The starting design is a 71-residue minibinder that lays its second and third helices and its C-terminal tail against its target, a TIGR00725 family protein. Binding was never measured here: all structures and outcomes are computed predictions.

Target sequence: MRRIGVIGAGLCDDRIYELAYTVGQMVAERGAILYCGGLGGVMEASAKGACSKGGLTVGIIPGVKASEANDYIKIPIVTGMGHARNVILVRSCEALIAISGSHGTLSEIALALKMWKPVIGLHTWKDIPEVHYVETAKDAVEKAFSLLP

Starting binder sequence: ESEAEKLFKEAKELRKKFSSGSETEDDFEAAAQAYLAAYKFAPKGSKEAEEILDAIFDLYIRFSENFGDDN

This is the structural model for those sequences.
Amino acid sequence: MRRIGVIGAGLCDDRIYELAYTVGQMVAERGAILYCGGLGGVMEASAKGACSKGGLTVGIIPGVKASEANDYIKIPIVTGMGHARNVILVRSCEALIAISGSHGTLSEIALALKMWKPVIGLHTWKDIPEVHYVETAKDAVEKAFSLLP
Amino acid sequence: ESEAEKLFKEAKELRKKFSSGSETEDDFEAAAQAYLAAYKFAPKGSKEAEEILDAIFDLYIRFSENFGDDN
């Protein structure tokens, strides 16, 4: 099974929430496992979308309790590492879809680029070399799968 | 001296100008944009590219200390 990461804001508006939800649905429809940071916003939306299509969801949790994961994480990985858990998240994925977000998302993009992981940008930090920018959830998932070995 | 090296030095000097404990979100945004400007000119896979990506990650560690995790 392929491993697709979704990274993005822990708080987001309805428009970004719907994009993340649709990305999650399409990742699950392709039979891939969805990885995320296990918290709110984009992470929650994408996990919820994946669950709606019967997909498997893995959450790399920054805290010390599995109950800190959103309701849509089927497999919580409890780390207690705080923001440093993002290294585990990015390294575990074969491609990453970055949706909106701010400085935390930029740090995850930087990690992914350093690890030579494909990064798809959807309404996020613009004009970063090697990031593959798209405008729709469909194109984001199609591009992510096209860049898998 | 490459353009990436020049811009990266400028970004590091910008980063040094704001004081610990008085940094604003605008300071972090400016530093992030300066590092990204340098990254644009760094050859793919070069040591320079890796150093700039490390600097972006380190900037977030400092950001999270001041403003909390936004991820």
């Amino acid at each position: 099974m392929r491993r697709i990461g979704v990274i993005g804001a822990g708080l987001c508006d309805d428009r970004i929430y719907e994009l993340a939800y649709t990305v999650g649905q399409m990742v699950a429809e392709r039979g891939a496992i969805l990885y995320c940071g296990g918290l709110g916003g984009v992470m929650e939306a994408s996990a919820k979308g994946a669950c709606s299509k019967g997909g498997l969801t893995v959450g790399i949790i920054p805290g010390v309790k599995a109950s800190e994961a959103n309701d849509y994480i089927k497999i919580p990985i409890v780390t207690g590492m705080g923001h440093a858990r993002n290294v585990i998240l990015v390294r575990s994925c074969e491609a990453l879809i970055a949706i909106s977000g701010s400085h935390g998302t930029l740090s995850e993009i930087a990690l992914a680029l350093k690890m030579w992981k494909p990064v798809i940008g959807l309404h996020t930090w613009k004009d970063i070399p090697e990031v593959h920018y798209v405008e729709t959830a469909k194109d984001a998932v199609e591009k992510a799968f096209s860049l898998l070995p | 001296e490459s353009e990436a090296e020049k811009l990266f030095k400028e970004a590091k000097e910008l980063r040094k100008k704001f004081s610990s404990g008085s940094e604003t979100e605008d300071d972090f945004e400016a530093a992030a944009q300066a590092y990204l400007a340098a990254y644009k000119f760094a050859p793919k896979g070069s040591k320079e590219a890796e150093e700039i990506l490390d600097a972006i990650f380190d900037l977030y560690i400092r950001f999270s200390e001041n403003f909390g995790d936004d991820n």

On helix 2, the binder's Glu29, Ala32 and Leu36 gather around target Trp125, while Tyr39 rests on target Leu113, Ile128 and Pro129. On helix 3, Leu53, Ile56, Phe57 and Tyr60 follow the target helix spanning His103 to Lys114, and Asp54 forms a salt bridge with that lysine. The tail, Asp69 to Asn71, makes mostly polar contacts near the start of the same target helix.

The first binder mutant, Gln33Leu/Asn71Glu, is predicted to preserve the starting affinity. Either residue at position 33 only grazes target Trp125. In the tail, Glu71 gives up hydrogen bonds to target Thr105 and Glu108 and puts a negative charge beside the latter. The contacts do not explain why this is tolerated, and the starting design is retained.

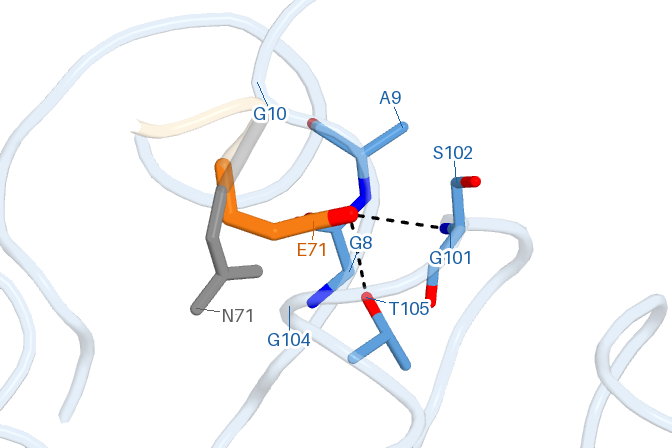
Asn71Glu is shown near target Gly10, Ser102, Gly104 and Thr105, with the old side chain gray, the new one orange and target residues blue. Each close-up shows one of several predicted models, with close polar atoms joined by dashes; only those that persist from model to model count as bonds in the text.

When Lys17Gly/Phe57Tyr/Asn71Ser is introduced into the starting design, predicted binding improves. Position 17, on helix 1, has no lasting contact with the target, and Tyr57 lies against target Leu111 as phenylalanine did. Ser71 still touches target Gly104 and hydrogen-bonds to Glu108. No new contact accounts for the gain, but this becomes the best design so far.

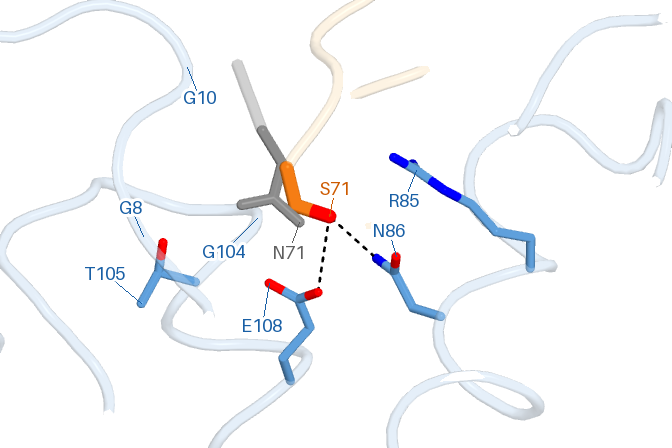
Asn71Ser is shown among target Arg85, Gly104, Thr105 and Glu108.

If Leu36Phe/Asp70Tyr/Ser71Gly is added, the computed verdict is severe impairment, and the mutant is discarded. It cannot be placed reliably on the target, so its contacts are unknown. Phenylalanine might crowd the space Leu36 filled between target Leu106, Trp125 and Ile128, and glycine lacks serine's hydrogen-bonding hydroxyl, but neither explanation is tested alone.

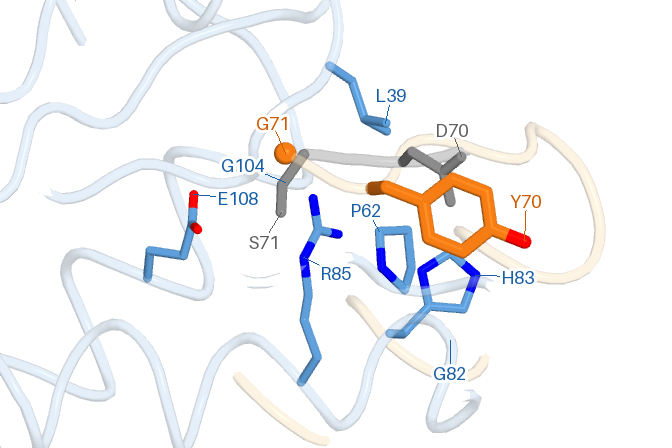
Asp70Tyr and Ser71Gly are shown with target Leu39, Pro62, His83 and Glu108.

For Glu25Asp/Phe63Ala, the predicted change in binding is a decrease. Ala63 loses the phenylalanine's contact with target His103, which Asp25 only brushes, although binder Phe28 now meets it. Binder Ser64 also loses a hydrogen bond to target His83. This combination may hold the two histidines less well, and it is dropped.

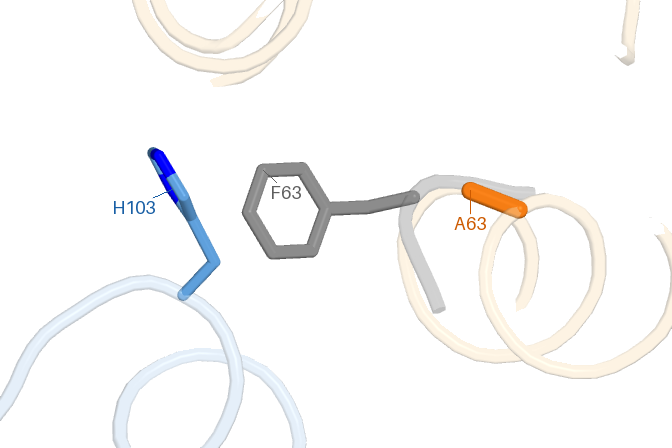
Phe63Ala is shown beside target His103.

With Asp54Ser, modelled binding stays put. A hydrogen bond replaces the salt bridge to target Lys114, and binder Glu50 comes to lie against that lysine. The salt bridge therefore seems replaceable, but with nothing gained, Asp54 stays.

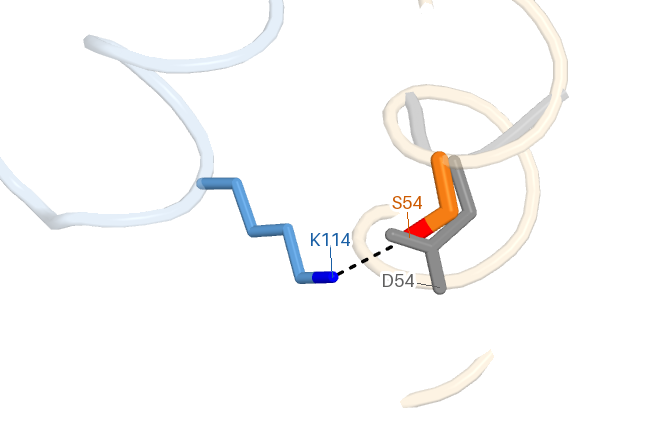
Asp54Ser is shown beside target Lys114.

The modelled interface after Tyr60Asp is plausibly as stable as before. The tyrosine covered target His83, His103, Gly104 and Ser107. Aspartate still touches His83 and Ser107 and hydrogen-bonds to His83 and the Gly104 backbone, suggesting that polar bonds can stand in for the ring. The mutation is not adopted.

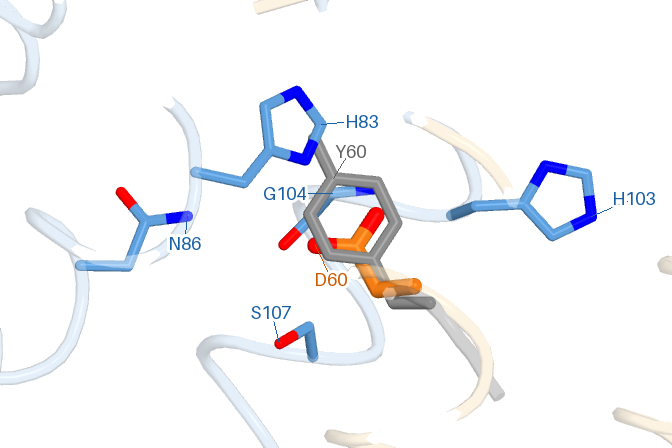
Tyr60Asp is shown with target His83, His103, Gly104 and Ser107.

Gly45Arg/Tyr60Ser, compared with the best design so far, is predicted to enhance affinity. In the loop before helix 3, Arg45 lies against target Trp116, which glycine hardly reached; arginine often pairs well with aromatic rings. Ser60 trades broad packing for hydrogen bonds to target Ser107 and the His103 backbone, and the binder's Asp70 gains a backbone hydrogen bond with target Gly10. Either mutation could be responsible, and both are carried forward.

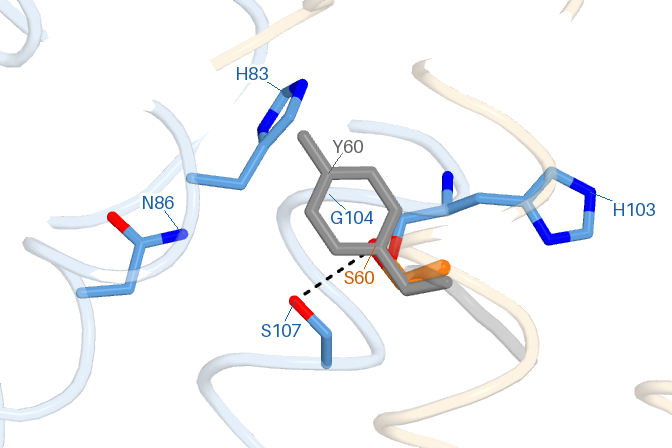
Tyr60Ser is shown with target His83, His103, Gly104 and Ser107.

When Leu53Asn is introduced, predicted binding declines sharply. Leucine nestled among target Ala110, Leu113 and Lys114, whereas asparagine reaches only Ala110, and binder Asp54, Ile56 and Ser60 lose contacts too. A polar amide is probably a poor match for this patch of hydrocarbon, which includes the lysine's long stem. Leu53 stays.

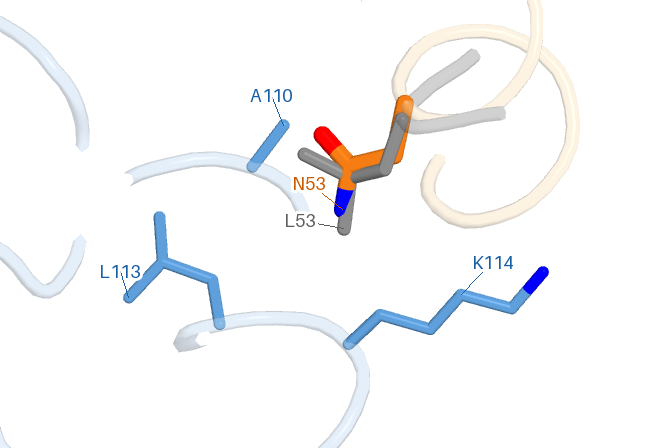
Leu53Asn is shown against target Ala110, Leu113 and Lys114.

If Asp70Trp is introduced, the computed verdict is improvement. Aspartate hydrogen-bonded to the target backbone from Ser102 to Gly104. Tryptophan gives that up, keeps the backbone bond with target Gly10, and spreads its ring over target Leu39, Pro62, Gly82 and His83. Burying this surface probably outweighs the losses, which include binder Asp69's salt bridge with target Arg85. Trp70 joins the best design so far.

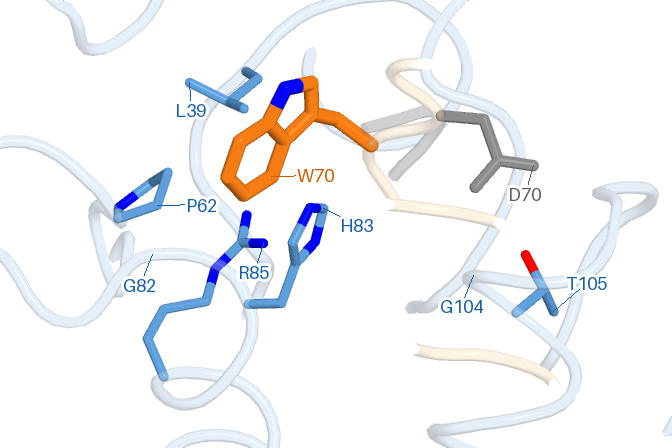
Asp70Trp is shown among target Leu39, Pro62, Gly82 and His83.

For Tyr39Leu/Glu50Val/Tyr57His/Ser71Thr, the expected change in binding is a decrease. The binder's new Leu39 keeps target Pro129 but no longer reaches Leu113 or Ile128, and Thr71 loses serine's hydrogen bonds to target Gly8, Arg85 and Thr105. Val50 gains contact with target Lys114 and His57 hydrogen-bonds to target Ser107, apparently without making up the difference. None is kept.

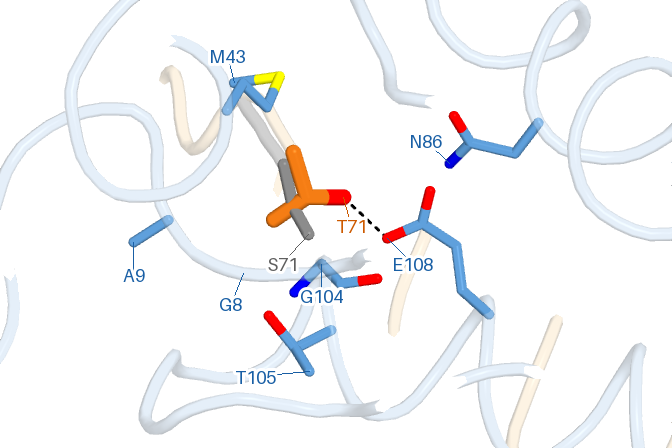
Ser71Thr is shown with target Gly8, Gly104, Thr105 and Glu108.

With Ala32Gly/Phe63Ile/Asp69Tyr, predicted binding goes down. Ile63 still meets target His103, and Tyr69 swaps a hydrogen bond to target Gly104 for packing against Ser102 and His103. On helix 2, both Gly32 and Glu29 let go of target Trp125. Glycine removes a methyl group and tends to loosen helices, making it a plausible but unproven cause. The mutant is set aside.

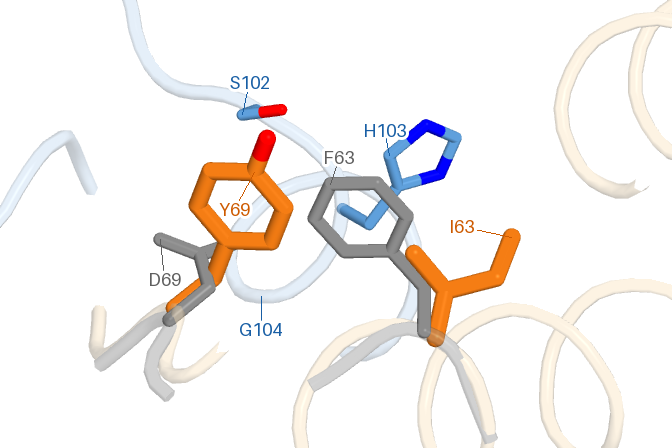
Asp69Tyr and Phe63Ile are shown near target Ser102, His103 and Gly104.

After Ser64Ala, the modelled interface is plausibly as stable as before. Alanine touches target His83 just as serine did, so the hydroxyl seems to add little in this design. Ser64 remains.

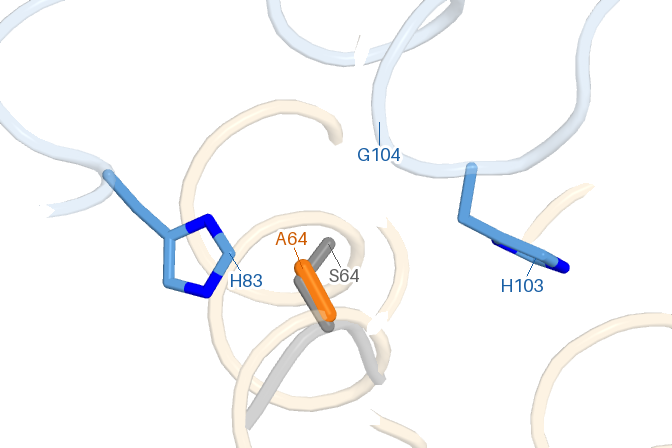
Ser64Ala is shown near target His83, His103 and Gly104.

Lys44Glu/Arg45Leu/Glu50Asp/Ser64Val is predicted to reduce affinity relative to the best design so far. Leu45 and Val64 keep the contacts with target Trp116 and His83, respectively, and Asp50 adds a salt bridge to target Lys114. Glu44, however, puts a negative charge beside target Glu130, where lysine offered a positive one. Repulsion is a reasonable suspect, though not isolated, and all four are dropped.

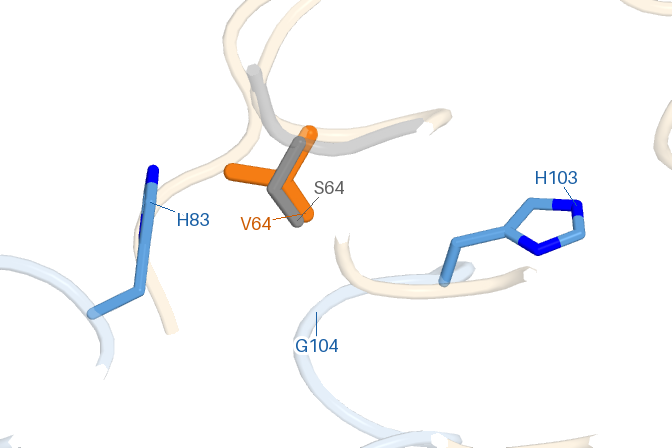
Ser64Val is shown near target His83, His103 and Gly104.

When Ile61Lys/Phe63Met is introduced, computed binding holds steady. Position 61 exchanges target Ser107 for His83 and Ala84, while methionine takes over the contact with target His103. The trades appear to balance, and the best design so far is unchanged.

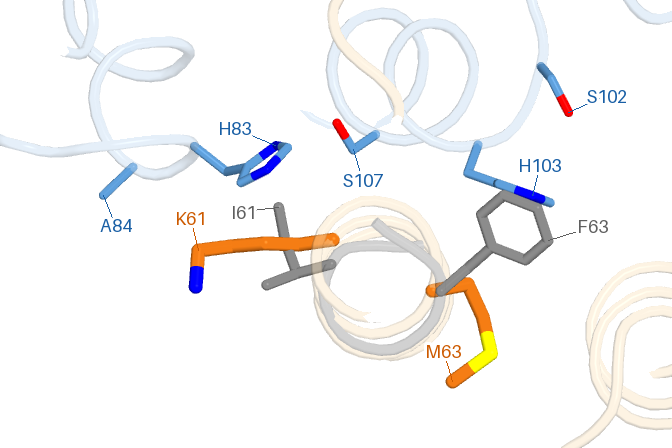
Ile61Lys and Phe63Met are shown with target His83, Ala84, His103 and Ser107.

If Tyr39Asn/Glu50Lys/Leu53Tyr/Phe63Leu is introduced, the predicted verdict is severe impairment. Asn39 merely skims target Ile128 and Pro129 and misses Leu113. Tyr53 keeps leucine's partners and adds a hydrogen bond to target Glu130, Lys50 touches target Lys114, and Leu63 stays on target His103. Meanwhile, binder Glu29 and Ala32 lose target Trp125. Removing one ring and inserting another nearby may unseat helix 2. The mutant is rejected.

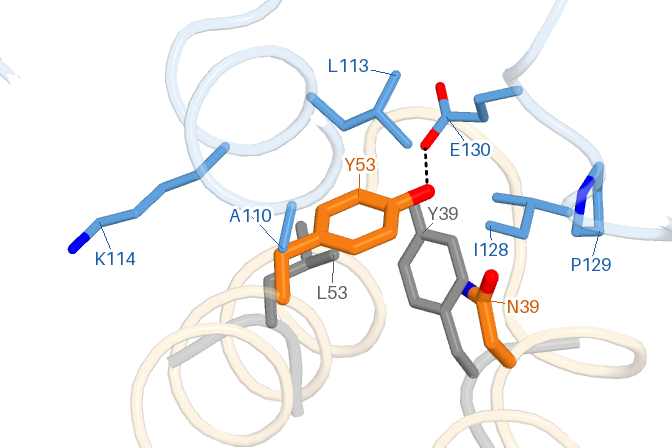
Leu53Tyr and Tyr39Asn are shown with target Leu113, Ile128, Pro129 and Glu130.

For Glu25Ser/Glu29Lys/Leu36Ile/Phe63Ala, the predicted change in binding is an increase. Glu25 had no lasting contact, but Ser25 hydrogen-bonds to target His103, and Lys29 reaches that histidine while staying on Trp125. Ile36 keeps target Ile128 and loses Trp125. Ala63 touches target His103 this time, unlike in the mutant with Asp25, so alanine's effect may depend on what else surrounds the histidine. All four are carried forward.

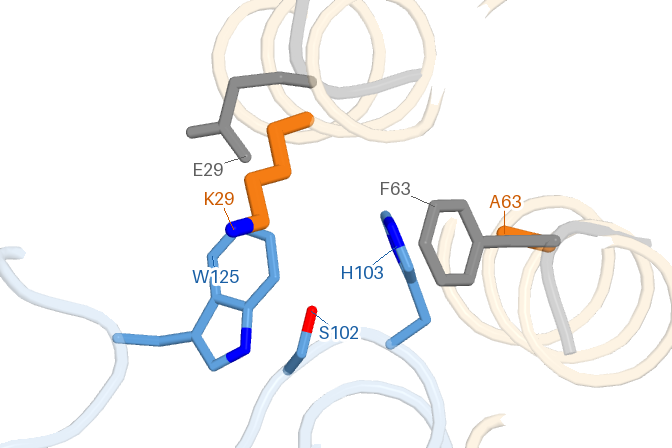
Glu29Lys and Phe63Ala are shown with target Ser102, His103 and Trp125.

With Ser64Ala/Glu65Asp, expected binding stays put. Ala64 leans on target His103 instead of touching His83 and hydrogen-bonding to Gly104, apparently an even exchange. Either acid at position 65 only grazes target His83. Neither mutation is kept.

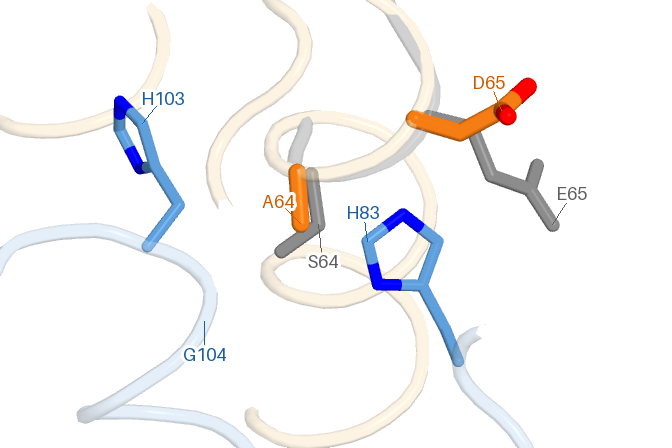
Ser64Ala and Glu65Asp are shown near target His83, His103 and Gly104.

The modelled interface after Phe28Glu/Leu53Ile/Asp54Glu/Phe67Leu is plausibly less stable. Ile53 still meets target Leu113 and Lys114 and adds Ala110, Glu54 keeps the salt bridge, and positions 28 and 67 remain at the fringe of target His103. These contacts explain little. The cost may be indirect, since binder Ser25 loses a hydrogen bond to that histidine and Lys29 no longer touches it. The mutations are left out.

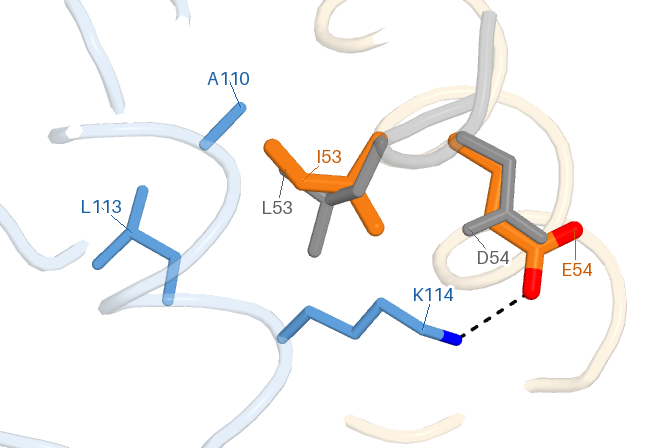
Leu53Ile and Asp54Glu are shown against target Ala110, Leu113 and Lys114.

The best design overall carries Lys17Gly/Glu25Ser/Glu29Lys/Leu36Ile/Gly45Arg/Phe57Tyr/Tyr60Ser/Phe63Ala/Asp70Trp/Asn71Ser. It is predicted to bind far better than the starting design, with a confidently modelled interface.

Its sequence: ESEAEKLFKEAKELRKGFSSGSETSDDFKAAAQAYIAAYKFAPKRSKEAEEILDAIYDLSIRASENFGDWS

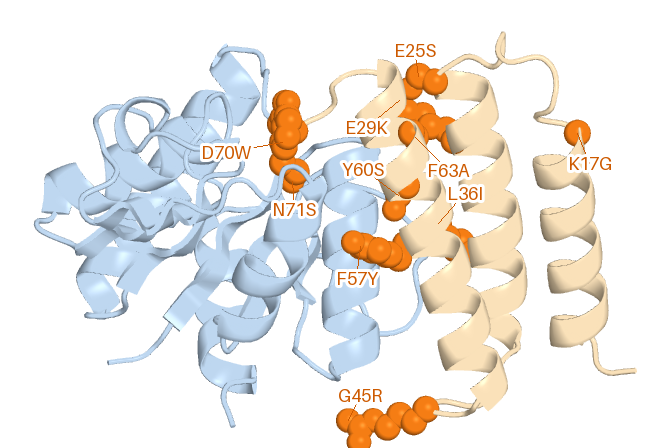
The whole final complex is shown with the target pale blue, the binder pale orange and side chains that differ from the start as orange spheres.

Against this target, the predictions most clearly favor two nonpolar side chains on the binder, each supported by a single mutation: leucine at 53, against target Leu113 and Lys114, and tryptophan at 70, over target Leu39, Pro62, Gly82 and His83. Combined mutations suggest, less firmly, keeping an aromatic ring at 39 for target Ile128 and Pro129, alanine at 32 for target Trp125, lysine at 44 near target Glu130 and a long side chain at 45 for target Trp116.

Around target His103 to Glu108, the predictions favor small hydrogen-bonding residues, with binder serines at 25, 60 and 71, and alanine at 63 in the company of Ser25, Lys29 and Ile36. Binder positions 54, 61, 64 and 65 accept some substitution. The clearest thing to avoid is a small polar residue such as asparagine at 53. Losing the ring at 39, placing glycine at 32 and placing an acid at 44 also call for caution, as each appears only in mutants predicted to bind more weakly.